The target is a RelE/ParE family toxin of a type II toxin-antitoxin system from Bacteroidota, possibly a single domain of it: MRYKLIIQPEVFEDIQQGIDWYNSRQKGLGKRFFNAVQHEYKTLRVNPGFQVRYDEVKCLPVKKFPYMIHYYINEESKTVVIMGVINTYLNPSIWEKRTGKIN

The starting binder is a 117-residue nanobody: QVQLQESGGGLVQAGGSLRLSCKASGITLSSYLTTWYRQAPGKERELVALIYPEGQTITVDSVKGRFTISRDNVQNTVYLEMNNLKPEDTAVYYCNAWNLDTDADYWGQGTQVTVSS

Structure prediction before any mutation:
Amino acid sequence: MRYKLIIQPEVFEDIQQGIDWYNSRQKGLGKRFFNAVQHEYKTLRVNPGFQVRYDEVKCLPVKKFPYMIHYYINEESKTVVIMGVINTYLNPSIWEKRTGKIN
Amino acid sequence: QVQLQESGGGLVQAGGSLRLSCKASGITLSSYLTTWYRQAPGKERELVALIYPEGQTITVDSVKGRFTISRDNVQNTVYLEMNNLKPEDTAVYYCNAWNLDTDADYWGQGTQVTVSS
């Protein structure tokens, strides 16, 4: 493995809410959502991206779901820190408060 | 050799309680994402609850408030406490352990839970 993943506490609630939402729309869809997120985690461990300069937060779309994984890379420790799994259509202020970008 | 062994299933009346255990050997569950799935006959396997290595838990809404997942690191065992059981909870319950860093993936053989009306 190239990078270690660290999952911030807020992400677990993001996943919980997503699973419950999709199960309420169709039985079994929560499992598919969860598996899609895990697939993107595998991608981030191997290839979290390339940059000459670090942004504080990067985004990766979750395939087939309207969600984005928000993360940053610590190259010194070879760690990817998952900050959020956020529905693309949610109010930006929730995301901004969590990441501190407006702060 | 890695083995996950589920136990604690059985026949119970509606409204009753069971505690399922998933005991691991050959791996340390505190390094794994541990998930309970269930499968009723003729239906797809479905997610029930999970616990991350860090101890955070997710429980699906259909069983939230009734089921609780937990881990005992000394016993190397993950539990599913099931309360207020309903006939629709009848299924084979499976334990899965998945390492987020190595992608190692292990399954138990399953334990039957039957809830009589």

Residues are numbered sequentially along each chain, without an antibody numbering scheme. The site is largely helical. Binder L33 (CDR1), L47 (framework) and L50 (CDR2) gather on target F34, while CDR2 also covers target I7, F12, I15 and Q16. CDR3 meets target Q38, K42 and R45, and the framework reaches target I19, D20 and K31.

All structures and effects on binding here are computed, not measured. Each variant is compared with the baseline, the best design so far, and every swap is in the binder.

Problem: What does L100G do in CDR3?

Solution: The variant ranks far lower. Binder L100 hydrogen-bonds to target R45 through its backbone, whereas the glycine variant has no reliable pose. Glycine could still make that bond, so the cause may be a floppier loop or the missing side chain.

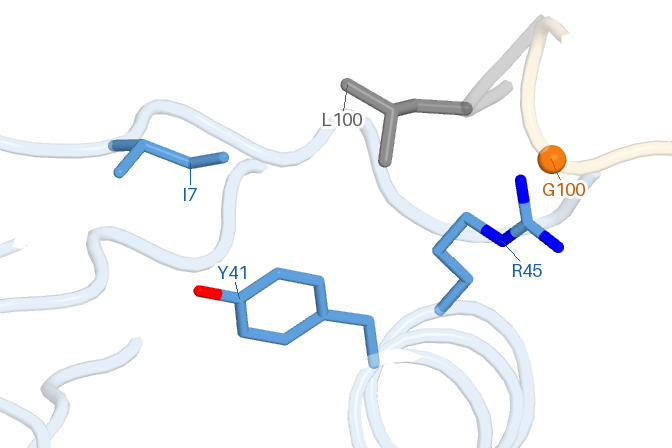
L100G overlaid on the baseline pose near target I7, Y41 and R45, with the old side chain gray, the new residue orange and target residues blue. These views use one predicted model apiece and draw its polar contacts as dashes; only those that persist from model to model count as bonds in the text.

Problem: How does L50Y/Y52V fare in CDR2?

Solution: It is far inferior by the score. Binder L50 rests on target F34 and Y52 on target I7 and F12, but the variant cannot be placed with confidence. Crowding at 50 or lost aromatic surface at 52 could be responsible.

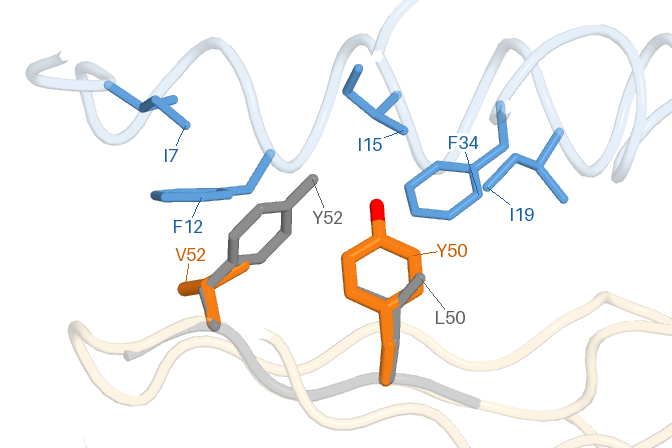
L50Y/Y52V overlaid on the baseline pose near target I7, F12 and F34.

Problem: What happens with L100Y?

Solution: Predicted binding improves, and this becomes the baseline. Leucine's backbone bond to target R45 gives way to tyrosine packing on target L5. The larger ring probably helps by reaching nonpolar surface on that strand.

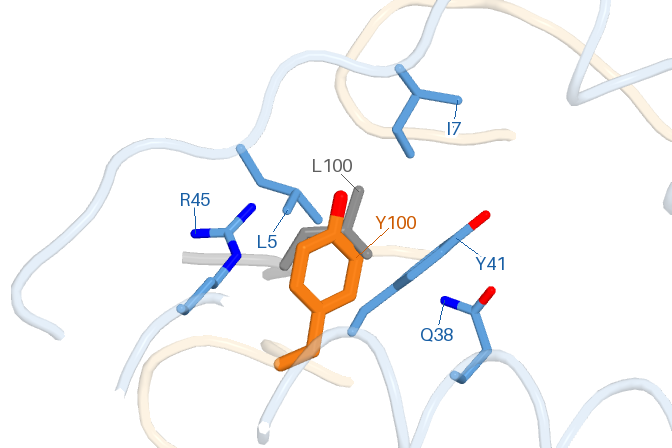
L100Y beside target L5, I7, Y41 and R45.

Problem: Where does the CDR3 pair Y100M/D103E rank?

Solution: It ranks lower. Methionine lies against target Y41 instead of L5, and binder Y52 loses target I7. Glutamate keeps aspartate's packing and salt bridge with target K42, which casts suspicion on the lost ring, though neither swap is isolated.

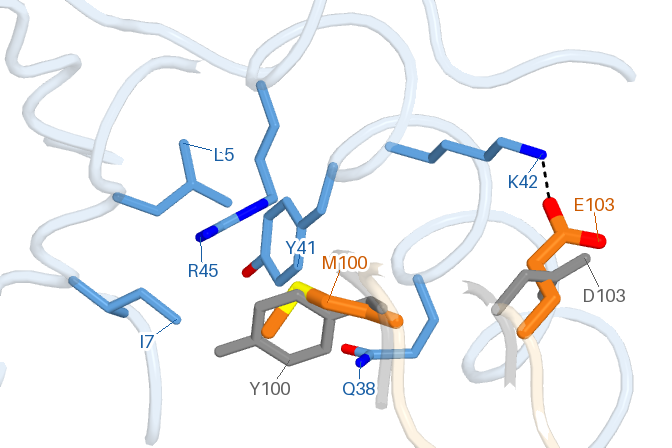
Y100M/D103E beside target L5, Y41 and K42.

Problem: What follows from E54I/I58L in CDR2?

Solution: The variant is predicted to bind much worse. Binder E54 only grazes target I7, while I58 sits against helical target residues I15 and Q16. No dependable pose emerges afterwards, and this pair alone cannot show which swap is responsible.

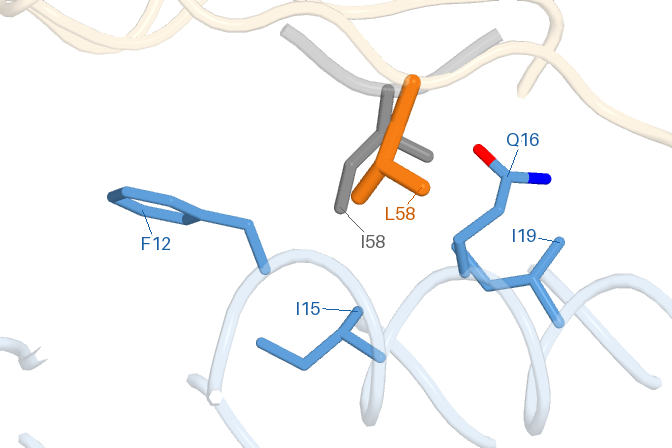
The I58L swap beside target F12, I15, Q16 and I19.

Problem: How does Y52W/D101I, spanning CDR2 and CDR3, compare?

Solution: It falls far below the baseline, with an uncertain pose. Binder Y52 had covered target I7 and F12, and D101 had just brushed target R45. Tryptophan may be too bulky, or isoleucine ill suited beside a charged residue.

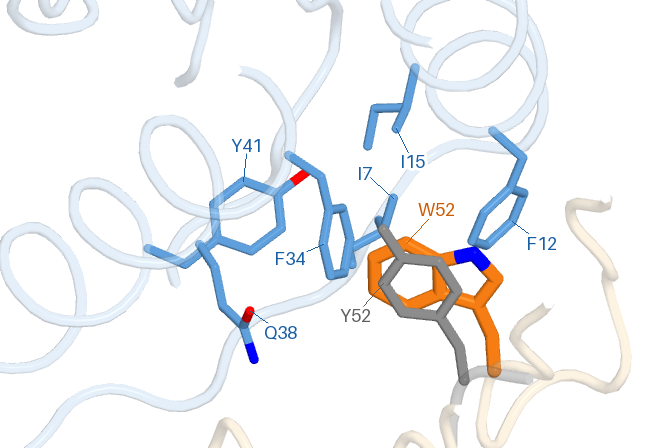
The Y52W swap beside target I7, F12 and F34.

Problem: What is the effect of L50M?

Solution: The design is inferior by the score. Both side chains pack on target F34, so the contacts do not explain the drop. Branched leucine may fit that ring more snugly than flexible methionine.

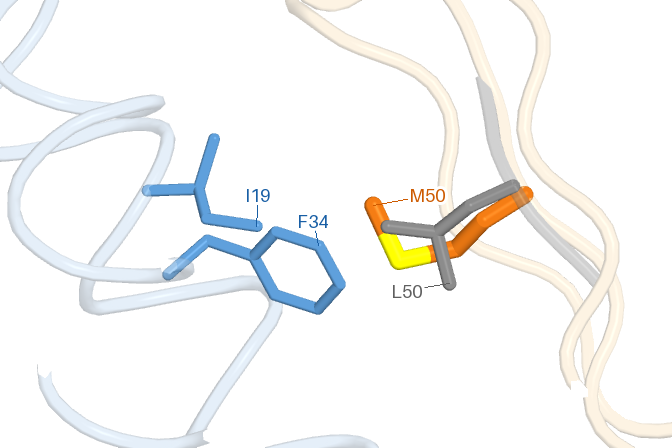
L50M beside target I19 and F34.

Problem: What comes of I58P?

Solution: It ranks far lower. Isoleucine's packing on target I15 and Q16 is replaced by no trustworthy arrangement. Proline has less reach and restricts the backbone, either of which could disturb CDR2.

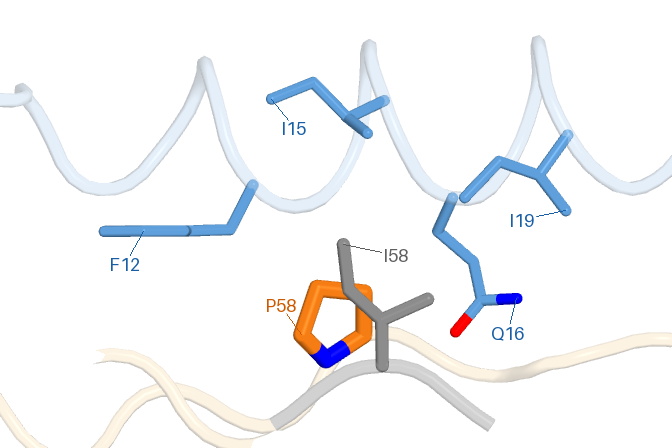
I58P overlaid on the baseline pose near target I15, Q16 and I19.

Problem: How does Y100R perform?

Solution: It ranks about level, so tyrosine stays. Arginine trades packing on target L5 for a hydrogen bond to that residue's backbone, and its own backbone bonds to target R45. Binder E54 gains target F12 while Y52 loses target I7. Polar bonds seem able to compensate for the ring's packing.

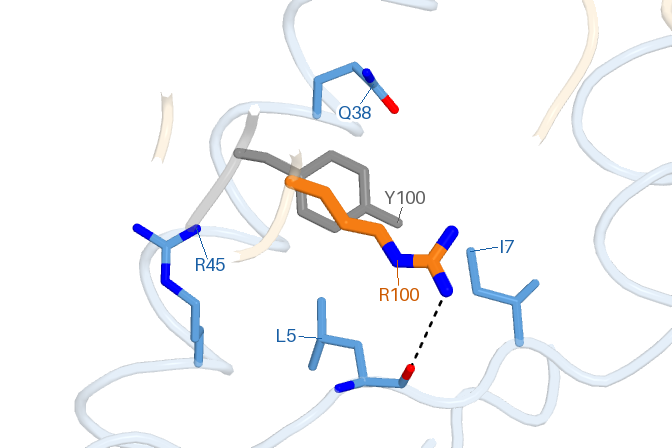
Y100R beside target L5, I7 and R45.

Problem: What does I58L do alone?

Solution: Predicted binding is much worse. Isoleucine packs on target I15 and Q16, but with leucine the pose is unreliable, so this swap suffices to account for the E54I/I58L result. The two residues are isomers, suggesting that the position of the branch matters as well as hydrophobicity.

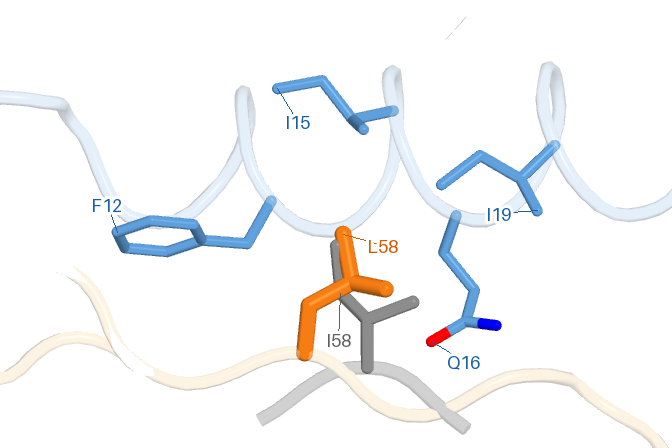
I58L beside target F12, I15, Q16 and I19.

Problem: How does T57I/T59I fare at the end of CDR2?

Solution: It is superior by the score, and both swaps join the baseline. Binder position 57 goes from no stable contact to grazing target Q16, and 59 keeps its backbone bond to Q16. These changes explain little. Isoleucine retains threonine's branching and might steady the segment around I58, but neither swap can take sole credit.

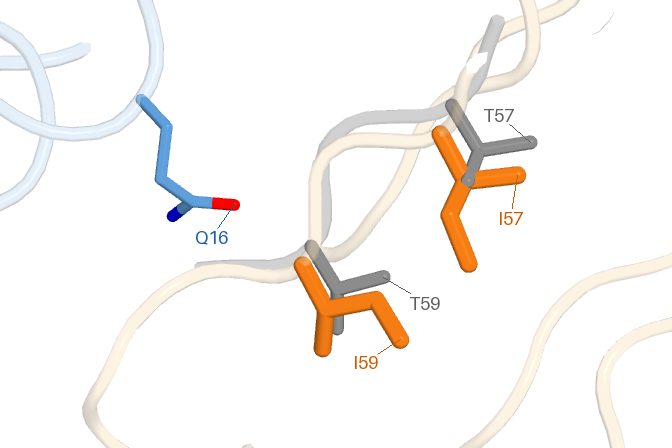
T57I/T59I beside target Q16.

Problem: What happens with L33M in CDR1?

Solution: The variant ranks lower. Methionine keeps leucine's contact with target F34 and adds Q38, but binder W98 loses target Y41 and binder Y100 loses target I7. The longer side chain may nudge CDR3 aside, costing more than it gains.

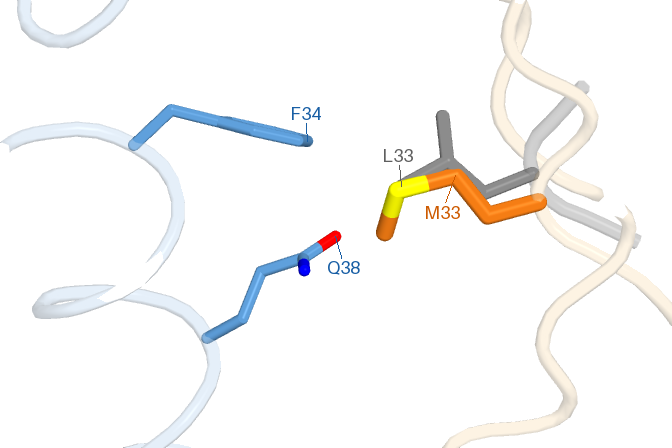
L33M beside target F34 and Q38.

Problem: What does I58P do now that isoleucines flank it?

Solution: Again it is predicted to bind far worse. The original side chain lies on target I15 and Q16, and proline leaves no convincing pose. The new neighbours do not appear to relax the need for isoleucine.

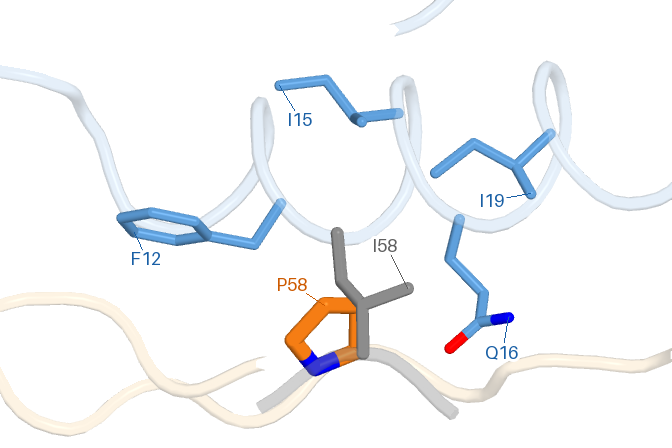
I58P overlaid on the baseline pose near target F12, I15 and Q16.

Problem: Where does D101Q in CDR3 rank?

Solution: It ranks far higher and is carried forward. Aspartate only skims target R2, K4, L5 and R45. Glutamine packs on L5, hydrogen-bonds to its backbone and bonds through its own backbone to R45, while binder Y100 gains target Y41. Despite the positive charges nearby, a longer, neutral amide seems more useful than an acid, probably because it can donate a hydrogen bond to the strand.

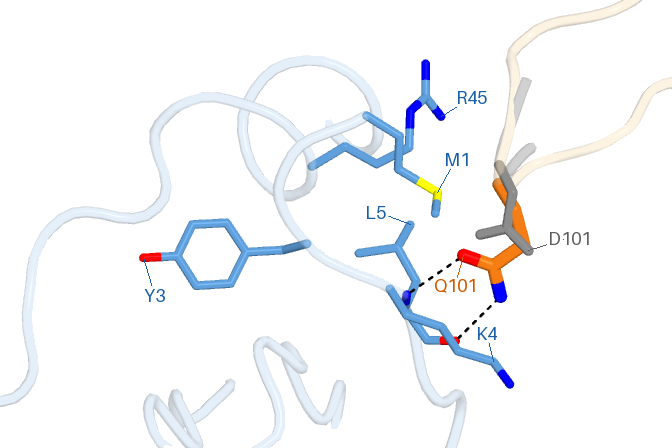
D101Q beside target K4, L5 and R45.

Problem: What follows from Q56D/I58W in CDR2?

Solution: This variant is far inferior by the score and has no well-defined pose. In the baseline, binder Q56 leans on target F12, and I58 on target I15, Q16 and I19. Tryptophan may overfill that space, and aspartate puts a charge beside a nonpolar ring, but their effects cannot be separated.

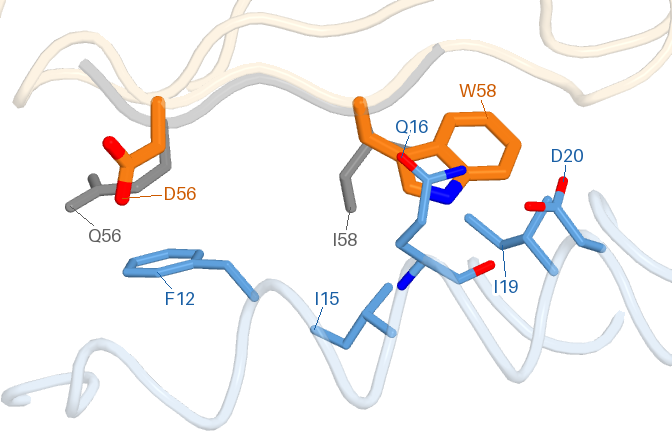
Q56D/I58W overlaid on the baseline pose near target F12, I15, Q16 and I19.

Problem: What is the effect of I57K?

Solution: The ranking is essentially unchanged, and isoleucine stays. Either residue makes only glancing contact with target Q16. Such tolerance suggests that position 57 faces mostly away from the target and need not be hydrophobic.

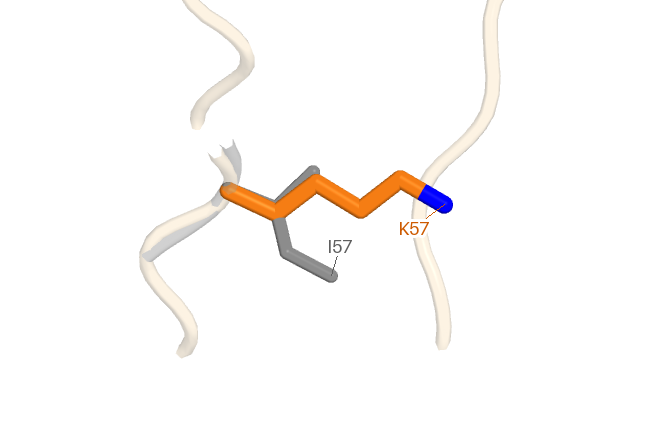
I57K, with no target residue close enough to be drawn.

The best design carries T57I/T59I/L100Y/D101Q, ranks far higher than the start and has a confidently predicted interface: QVQLQESGGGLVQAGGSLRLSCKASGITLSSYLTTWYRQAPGKERELVALIYPEGQIIIVDSVKGRFTISRDNVQNTVYLEMNNLKPEDTAVYYCNAWNYQTDADYWGQGTQVTVSS

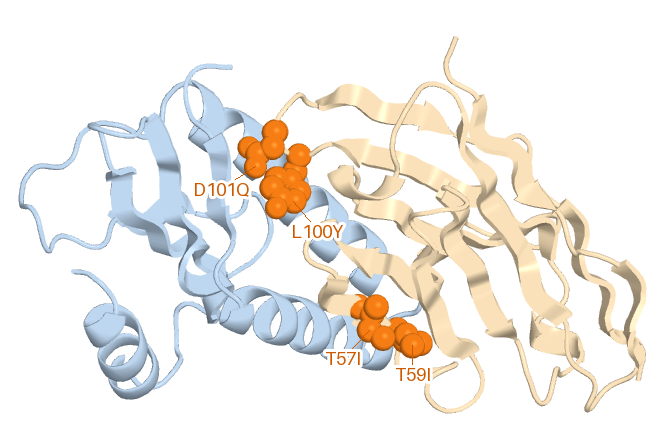
The whole final complex, with the target pale blue, the binder pale orange and the side chains that differ from the start as orange spheres.

The predictions favor closely fitted nonpolar side chains against the target's helices. Leucines at binder 33 and 50 join L47 around target F34, and methionine is inferior at both. Isoleucine at 58 covers target I15, Q16 and I19, and every replacement tried ranks far lower. Y52 and Q56 on target F12 are best kept, though they are changed only in pairs. Isoleucines at 57 and 59 are favored together, with 57 also accepting lysine.

In CDR3, the predictions favor side chains that reach the target strand at L5: tyrosine at 100 for packing, or arginine for hydrogen bonding, and glutamine at 101. The final model also has binder W98 on target Q38 and Y41, and salt bridges from binder D103 to target K42 and R45, binder K64 to target D20, and binder E44 to target R32. The swaps to avoid are glycine at 100, leucine or proline at 58, and methionine beside target F34, even where it adds a contact.